Biochemist: A tryptophan sits in this site, with hydrophobic residues and a run of acidic ones nearby. The target is a bacterial DUF7660 domain-containing protein: MQLHEQLETVVDETTFLAFVAALEKDRRASAGGRVDDFGRNEHGWENHSIEDFLEAAHAWAEDSEFGSKQGLASESPWKKFAVFLFCGKIYE

The starting minibinder has 66 residues: SLRRRVREKARELGLQMRDVFKEKFGLEDYYPPPLIPESEEELEYEEEMEEYLEEMLEYLEERLRQ

Predicted complex (target, then binder):
């Protein structure tokens, strides 16, 4: 299951922690693998330091009103936090 | 990235990105873009966004020189 597909399944603490584990595994694979000219698009990490990860997640939360502008207003807080962390990977 | 540069300049003026879109272009609810653009319209929006961001950067830099 791809990371963004697993993100869709997050609704509670259990599914949230499973997502966090998947995100960690995704980061380890990116850091441990070779840089590939083909792997730099939507599945690649946009942010490469703890500082940039946190800045990106924070920016998304501000920009989107913590996802309310992107259809998350009525979703579980666990899903909103998972999207927050996902944005740490992919948000510019 | 261009988005990050624009965001940093906006923050120096105490503005969020949506404030700049509204102030400079009169565009409300235009930002942020979809996280994973899939349709052709969403991809065209991404191209349009880059043009806006370039203009916003110039606008914000001029304001910061005041």
């Amino acid at each position: 299951m791809q990371l963004h597909e697993q993100l869709e399944t997050v609704v509670d603490e259990t599914t949230f922690l499973a997502f966090v584990a998947a995100l960690e595994k995704d980061r380890r694979a990116s850091a441990g693998g070779r840089v590939d000219d083909f792997g730099r698009n939507e599945h690649g990490w946009e942010n490469h330091s703890i500082e940039d990860f946190l800045e990106a997640a924070h920016a998304w939360a501000e920009d989107s009103e913590f996802g309310s502008k992107q259809g998350l207003a009525s979703e579980s807080p666990w899903k909103k936090f998972a999207v927050f962390l996902f944005c740490g990977k992919i948000y510019e | 990235s261009l988005r990050r540069r624009v965001r940093e300049k906006a923050r120096e003026l105490g503005l969020q990105m949506r404030d700049v879109f509204k102030e400079k272009f009169g565009l409300e609810d235009y930002y942020p873009p979809p996280l994973i653009p899939e349709s052709e319209e969403e991809l065209e929006y991404e191209e349009e966004m880059e043009e806006y961001l370039e203009e916003m950067l110039e606008y914000l830099e001029e304001r910061l020189r005041q």

How do they meet?

Structural biologist: Every structure and binding outcome here is a computed prediction, with no measurement behind it. Binder arginines face the target's acids: in helix 1, R4, R7 and R11 pair with E55, and in helix 2, R18 pairs with E65. From a binder loop, L35 rests against that target tryptophan, W60, along with C87 and Y91. Each design makes substitutions in the incumbent, the best binder so far.

Biochemist: Would R3W/R11K lose grip on the target?

Structural biologist: Yes, its predicted grip loosens sharply. Binder R3 lies against target E92, and R11 forms salt bridges with target E55 and E62. Tryptophan adds bulk and lysine shortens the reach, but the variant has no reliable placement to show which matters.

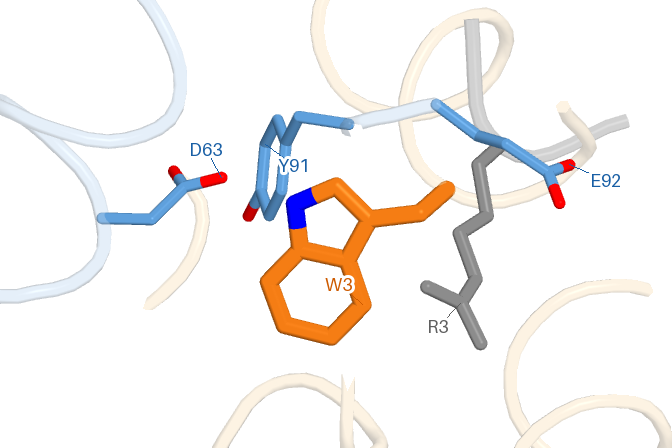
R3W laid onto the incumbent's pose, with the old side chain gray, the new one orange, and target D63, Y91 and E92 blue. Dashes in these pictures mark polar contacts in a single prediction; the text follows the consensus of the predictions, so the two can differ.

Biochemist: Give me a call on R4E/P33R: keep, cut, or indifferent?

Structural biologist: Cut; predicted binding is far worse. Binder R4 hydrogen-bonds to target N47 and pairs with E55, which glutamate could repel. P33's backbone bonds to target Q70, and losing the ring may slacken that loop. The new contacts are uncertain.

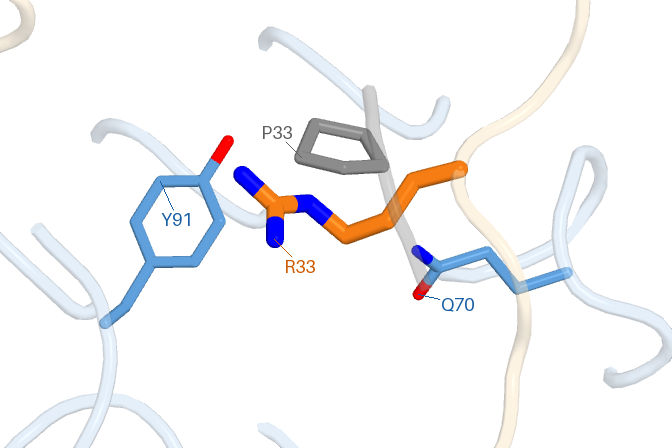
P33R laid onto the incumbent's pose, beside target Q70 and Y91.

Biochemist: How would R3F/R7K/R18V change the interaction?

Structural biologist: It is expected to weaken greatly, with no dependable pose. Besides their salt bridges, binder R7 bonds to the target backbone at E92, and R18 at E62 and D63. Lysine may not reproduce R7's bonding, but the substitutions can't be separated.

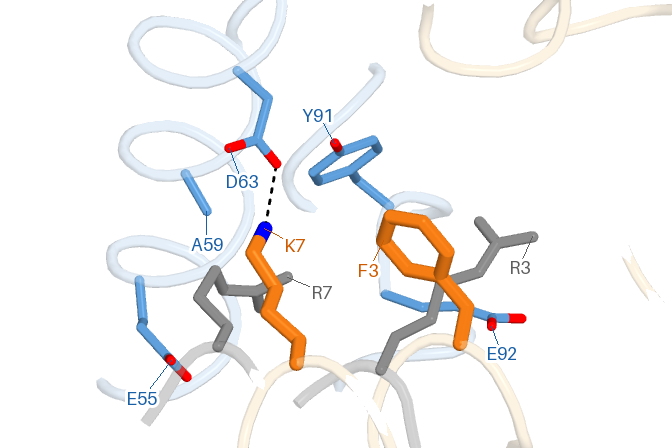
R7K and R3F near target E55, A59, D63 and E92.

Biochemist: If R3Q/L35K were made, would its hold slip?

Structural biologist: Yes, the modelled hold loosens, and its position is unclear. Binder L35 occupies a hydrophobic target patch, where burying lysine's charge is probably costly. Changing R3, beside target E92, may contribute.

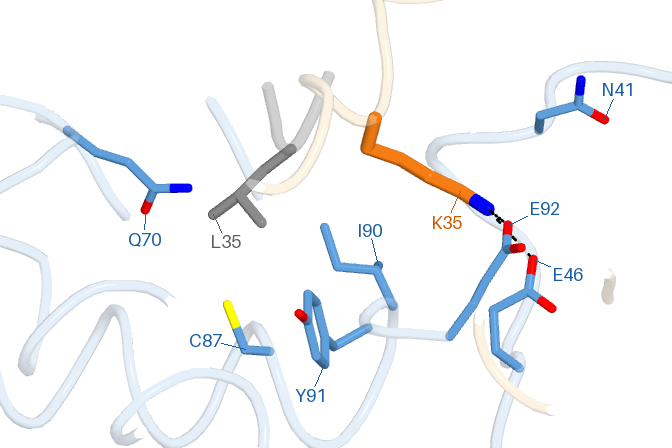
L35K among target Q70, C87, I90 and Y91.

Biochemist: Keep or cut R18F/P33I?

Structural biologist: Cut; computed binding worsens. Phenylalanine cannot make binder R18's side-chain bonds to target E62, D63 and E65, and isoleucine frees the backbone facing target Q70. Without a trustworthy pose, either could be responsible.

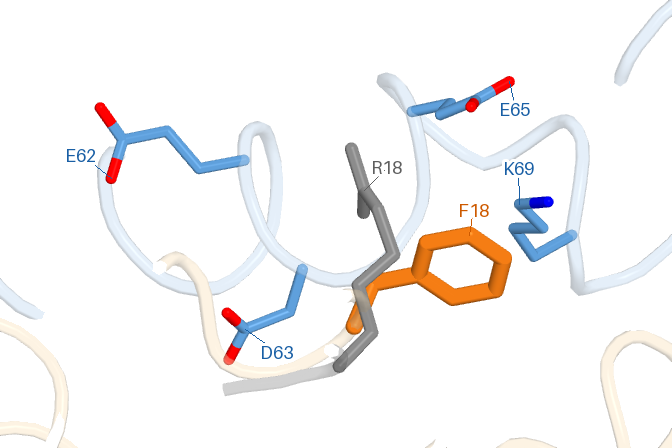
R18F with target E62, D63, E65 and K69.

Biochemist: What would E8K/P32I/L35S do to the interaction?

Structural biologist: Weaken it, the prediction says, leaving the arrangement unresolved. Binder E8 has no lasting contact, while P32 sits against target D63 and S64. Small, polar serine seems a poor replacement for L35 against target W60.

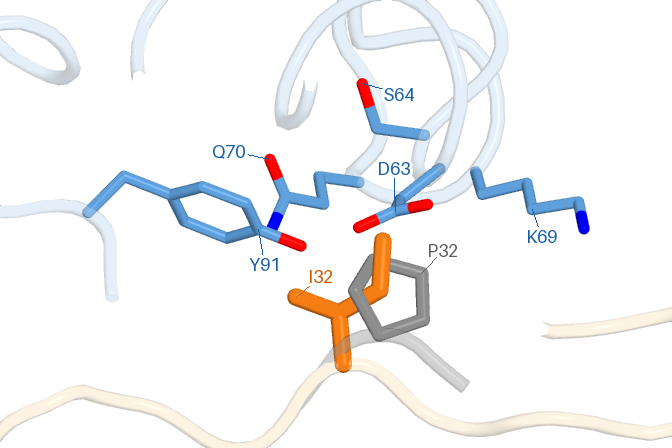
P32I near target D63, S64, Q70 and Y91.

Biochemist: Would R7Q/P32R lose grip?

Structural biologist: Yes, its predicted grip is much looser, with no settled placement. Glutamine removes the charge binder R7 offers target E55, and arginine puts a long, flexible chain where compact P32 meets target D63 and S64. Both plausibly hurt.

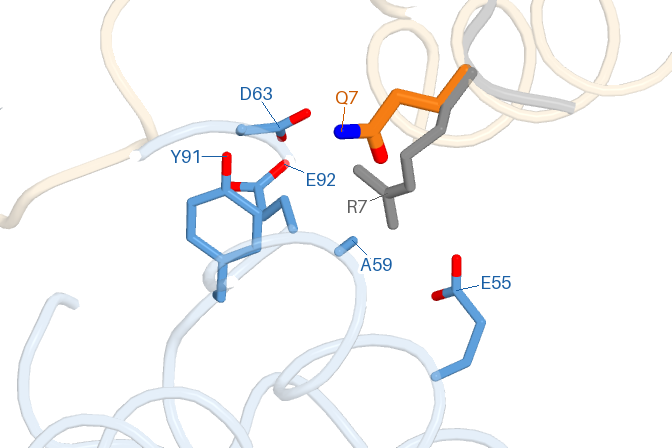
R7Q laid onto the incumbent's pose, near target E55, A59, D63 and E92.

Biochemist: Your call on R4Y/M17Y/Y31K?

Structural biologist: Cut; modelled binding worsens. R4Y gives up the charge that pairs with target E55. Binder M17 only grazes target D63, while Y31 leans on it. Lysine might seem suited to that acid, but no reliable pose shows them pairing.

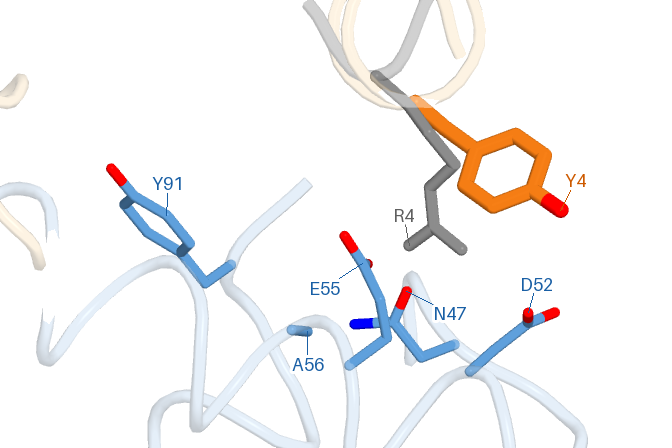
R4Y with target N47, D52 and E55.

Biochemist: How would R3Q/M17F/P33A affect binding?

Structural biologist: It is predicted to weaken, and the new contacts can't be assigned. Alanine retains the backbone group through which binder P33 bonds to target Q70, so lost rigidity is one possibility. The changes beside target E92 and D63 are others.

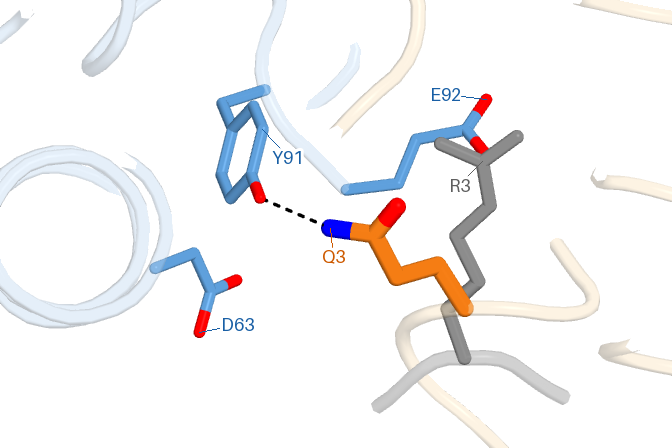
R3Q beside target D63, Y91 and E92.

Biochemist: Would P32I/L35A loosen the hold?

Structural biologist: Yes, the computed hold loosens, with no clear pose. Both replacements are nonpolar, suggesting that this loop needs a particular shape too. Alanine may underfill the patch at target W60, or isoleucine may fit poorly against target D63 and S64.

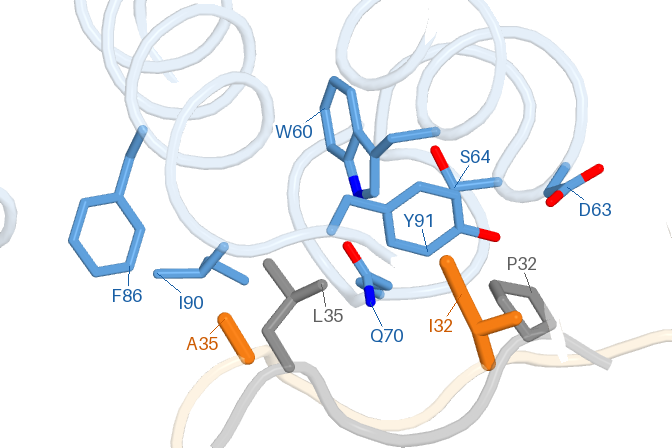
P32I and L35A with target W60, D63, S64 and Y91.

Biochemist: R4T/P32Q/P33H: keep, cut, or indifferent?

Structural biologist: Cut; expected binding worsens. Threonine cannot form binder R4's salt bridge with target E55, and replacing both prolines probably relaxes the loop along target D63, S64 and Q70. Where it then sits is uncertain.

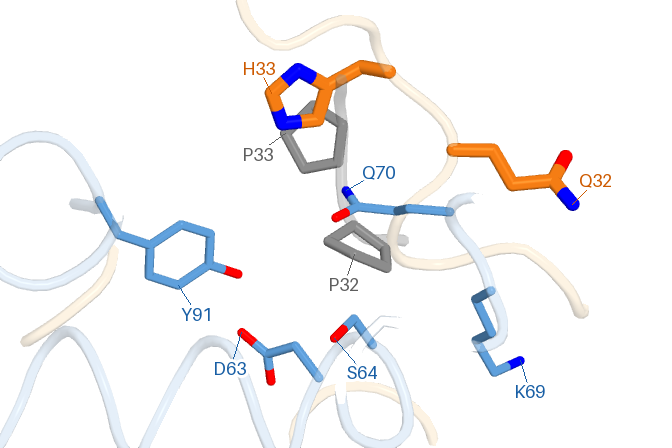
P32Q and P33H laid onto the incumbent's pose, near target D63, S64 and Q70.

Biochemist: How would E8K/R11K/R18G change the interaction?

Structural biologist: It is predicted to strengthen it, and this design becomes the incumbent. None of the new residues makes steady contact, so the old bonds of R11 and R18 disappear. Binder R4 and R7 also lose their bridges to target E55, and Y31 leaves target D63. In exchange, R7 pairs with target D63, R3 meets target Y91, and R4 meets target E92. Removing R18's charge from beside target K69 may relieve repulsion, but the earlier designs replacing R18 remove it too and fare worse. No single substitution can take the credit.

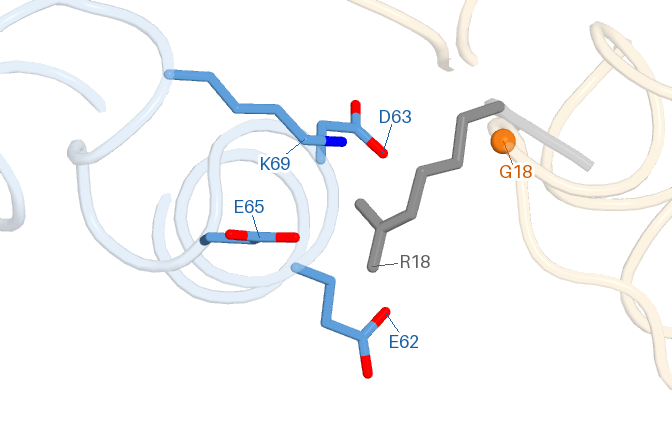
R18G with target E62, D63, E65 and K69.

Biochemist: On that incumbent, would R4M/P33K lose grip?

Structural biologist: Yes, the modelled grip loosens greatly, and no firm pose emerges. Methionine lacks binder R4's polar groups for bonding to target N47, while lysine may unsettle the backbone at target Q70.

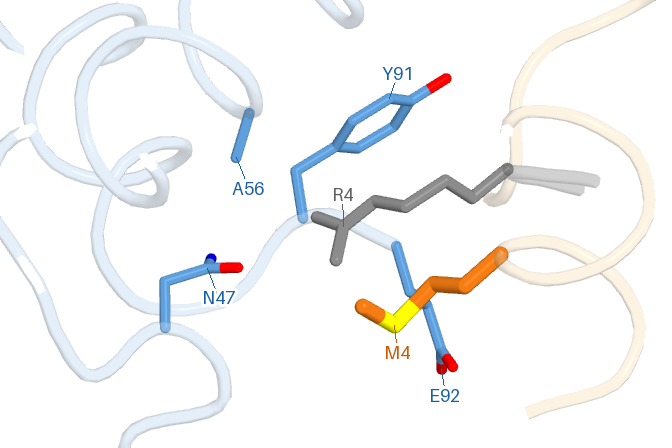
R4M near target N47, A56, Y91 and E92.

Biochemist: What's the call on M17W/L35F?

Structural biologist: Cut; predicted binding falls steeply. In the incumbent, M17 brushes target D63 and L35 nestles against target C87, I90 and Y91. Larger rings may crowd these spots, though the placement is too doubtful to tell.

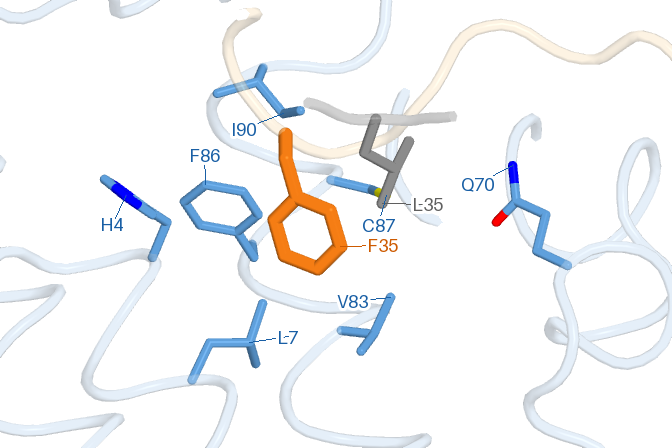
L35F among target V83, F86, C87 and I90.

Biochemist: What would L27A/D29Y do to binding?

Structural biologist: Strengthen it greatly, by prediction, so both substitutions join the incumbent. Neither L27 nor the new loop residues touch the target steadily. Binder D29 pairs with target K69 but lies near target E65, so neutralizing it sacrifices a salt bridge and may ease repulsion. Elsewhere, binder K11 gains a bridge to target E62, and R7 and Y31 settle against target D63. Binder R3, R4 and Y30 lose their packing with target Y91, E92 and D63, respectively. The effect looks indirect, and these contacts don't fully explain its size.

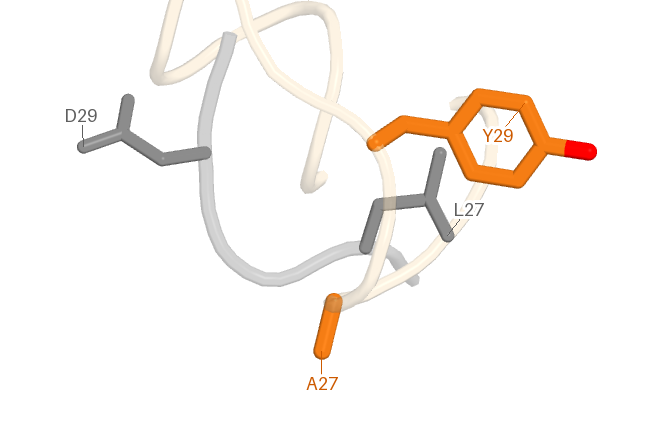
D29Y and L27A, with the old binder laid onto the new pose.

Biochemist: Would adding P32H/E38D cost grip?

Structural biologist: Yes, a great deal of predicted grip. Binder P32 fits against target D63, S64, Q70 and Y91, whereas histidine finds no steady partner. The pose shifts: binder L35 leaves target W60 and R7 loses packing with target D63, though S1 gains a bond to target E92. D38 avoids E38's closeness to the like-charged target E8, so I suspect the proline change, without being able to isolate it.

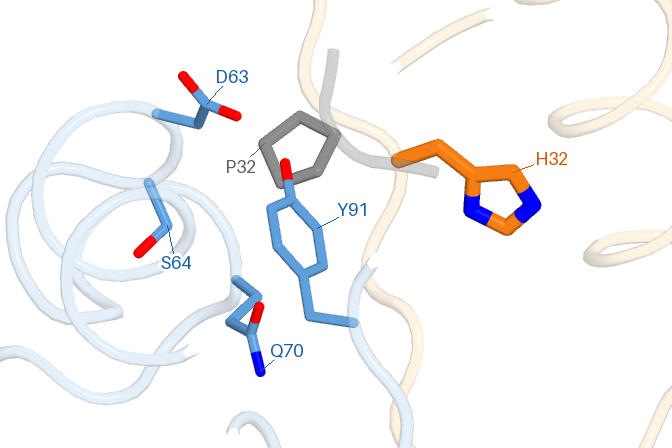
P32H with target D63, S64, Q70 and Y91.

Biochemist: Keep or cut L35T/E38I?

Structural biologist: Cut; computed binding is far worse. Binder T35 hydrogen-bonds to target Q70 and touches F86, but gives up leucine's contacts with target W60, C87, I90 and Y91. The polar bond probably can't repay that lost burial. I38 removes the like charge near target E8 and makes no lasting contact.

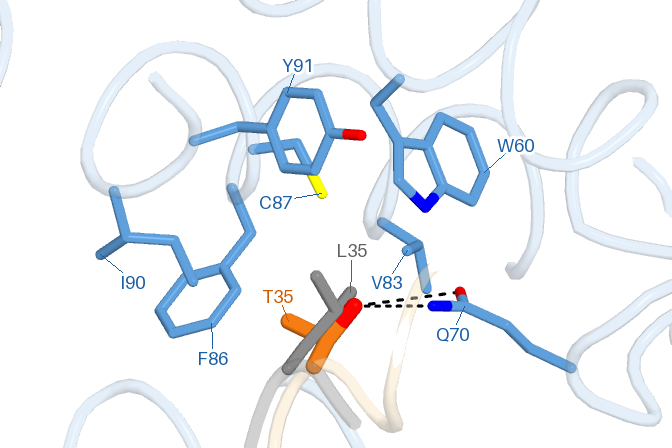
L35T among target W60, Q70, F86, C87, I90 and Y91.

Biochemist: How would R4K/L35Y change the interaction?

Structural biologist: It is expected to weaken it severely. Binder K4 forms salt bridges with target D52 and E55, which R4 only skims, and R3 gains contacts with target E55, Y91 and E92. But Y35 abandons leucine's patch for target L7, Q70, L72, V83 and F86. Binder R7 loses its bond to target E92, P32 leaves target Q70, and I36 leaves target F86. Apparently the new contacts don't compensate for the disturbed fit.

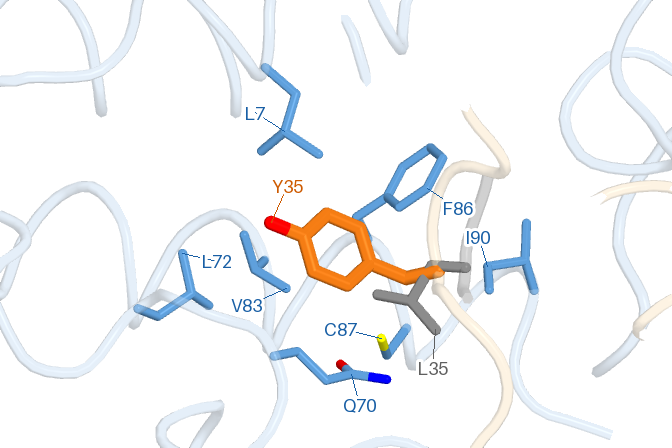
L35Y among target L7, Q70, L72, V83 and F86.

Biochemist: Which design comes out best?

Structural biologist: The one carrying E8K/R11K/R18G/L27A/D29Y, predicted to bind far better than the start, with a confidently modelled interface: SLRRRVRKKAKELGLQMGDVFKEKFGAEYYYPPPLIPESEEELEYEEEMEEYLEEMLEYLEERLRQ

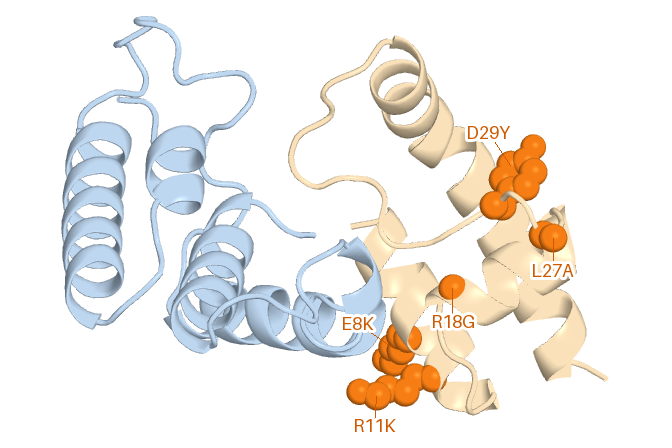
The final complex, target pale blue and binder pale orange, with side chains that differ from the start as orange spheres.

Biochemist: So what does this target want from a binder?

Structural biologist: The predictions favor a closely fitted, nonpolar loop. That means leucine at 35 against target W60, C87, I90 and Y91, and isoleucine at 36 against target H4 and F86. It also means proline at 32 against target D63, S64, Q70 and Y91, and proline at 33 offering its backbone to target Q70.

On helix 1, they favor arginine at 7, reaching target A59, D63 and the backbone of E92, supported by R3 against target E92 and a positive charge at 11 for target E62. Binder M17 and Y31 add packing around target D63. The best design does without charges at 18 and 29, perhaps because target E65 and K69 repel as well as attract either sign.

The predictions argue against making L35 smaller, polar or aromatic, and against replacing P32, P33, R3, R4 or R7. Every design that does so fares worse, although each carries several substitutions, so the part played by any one position remains an inference.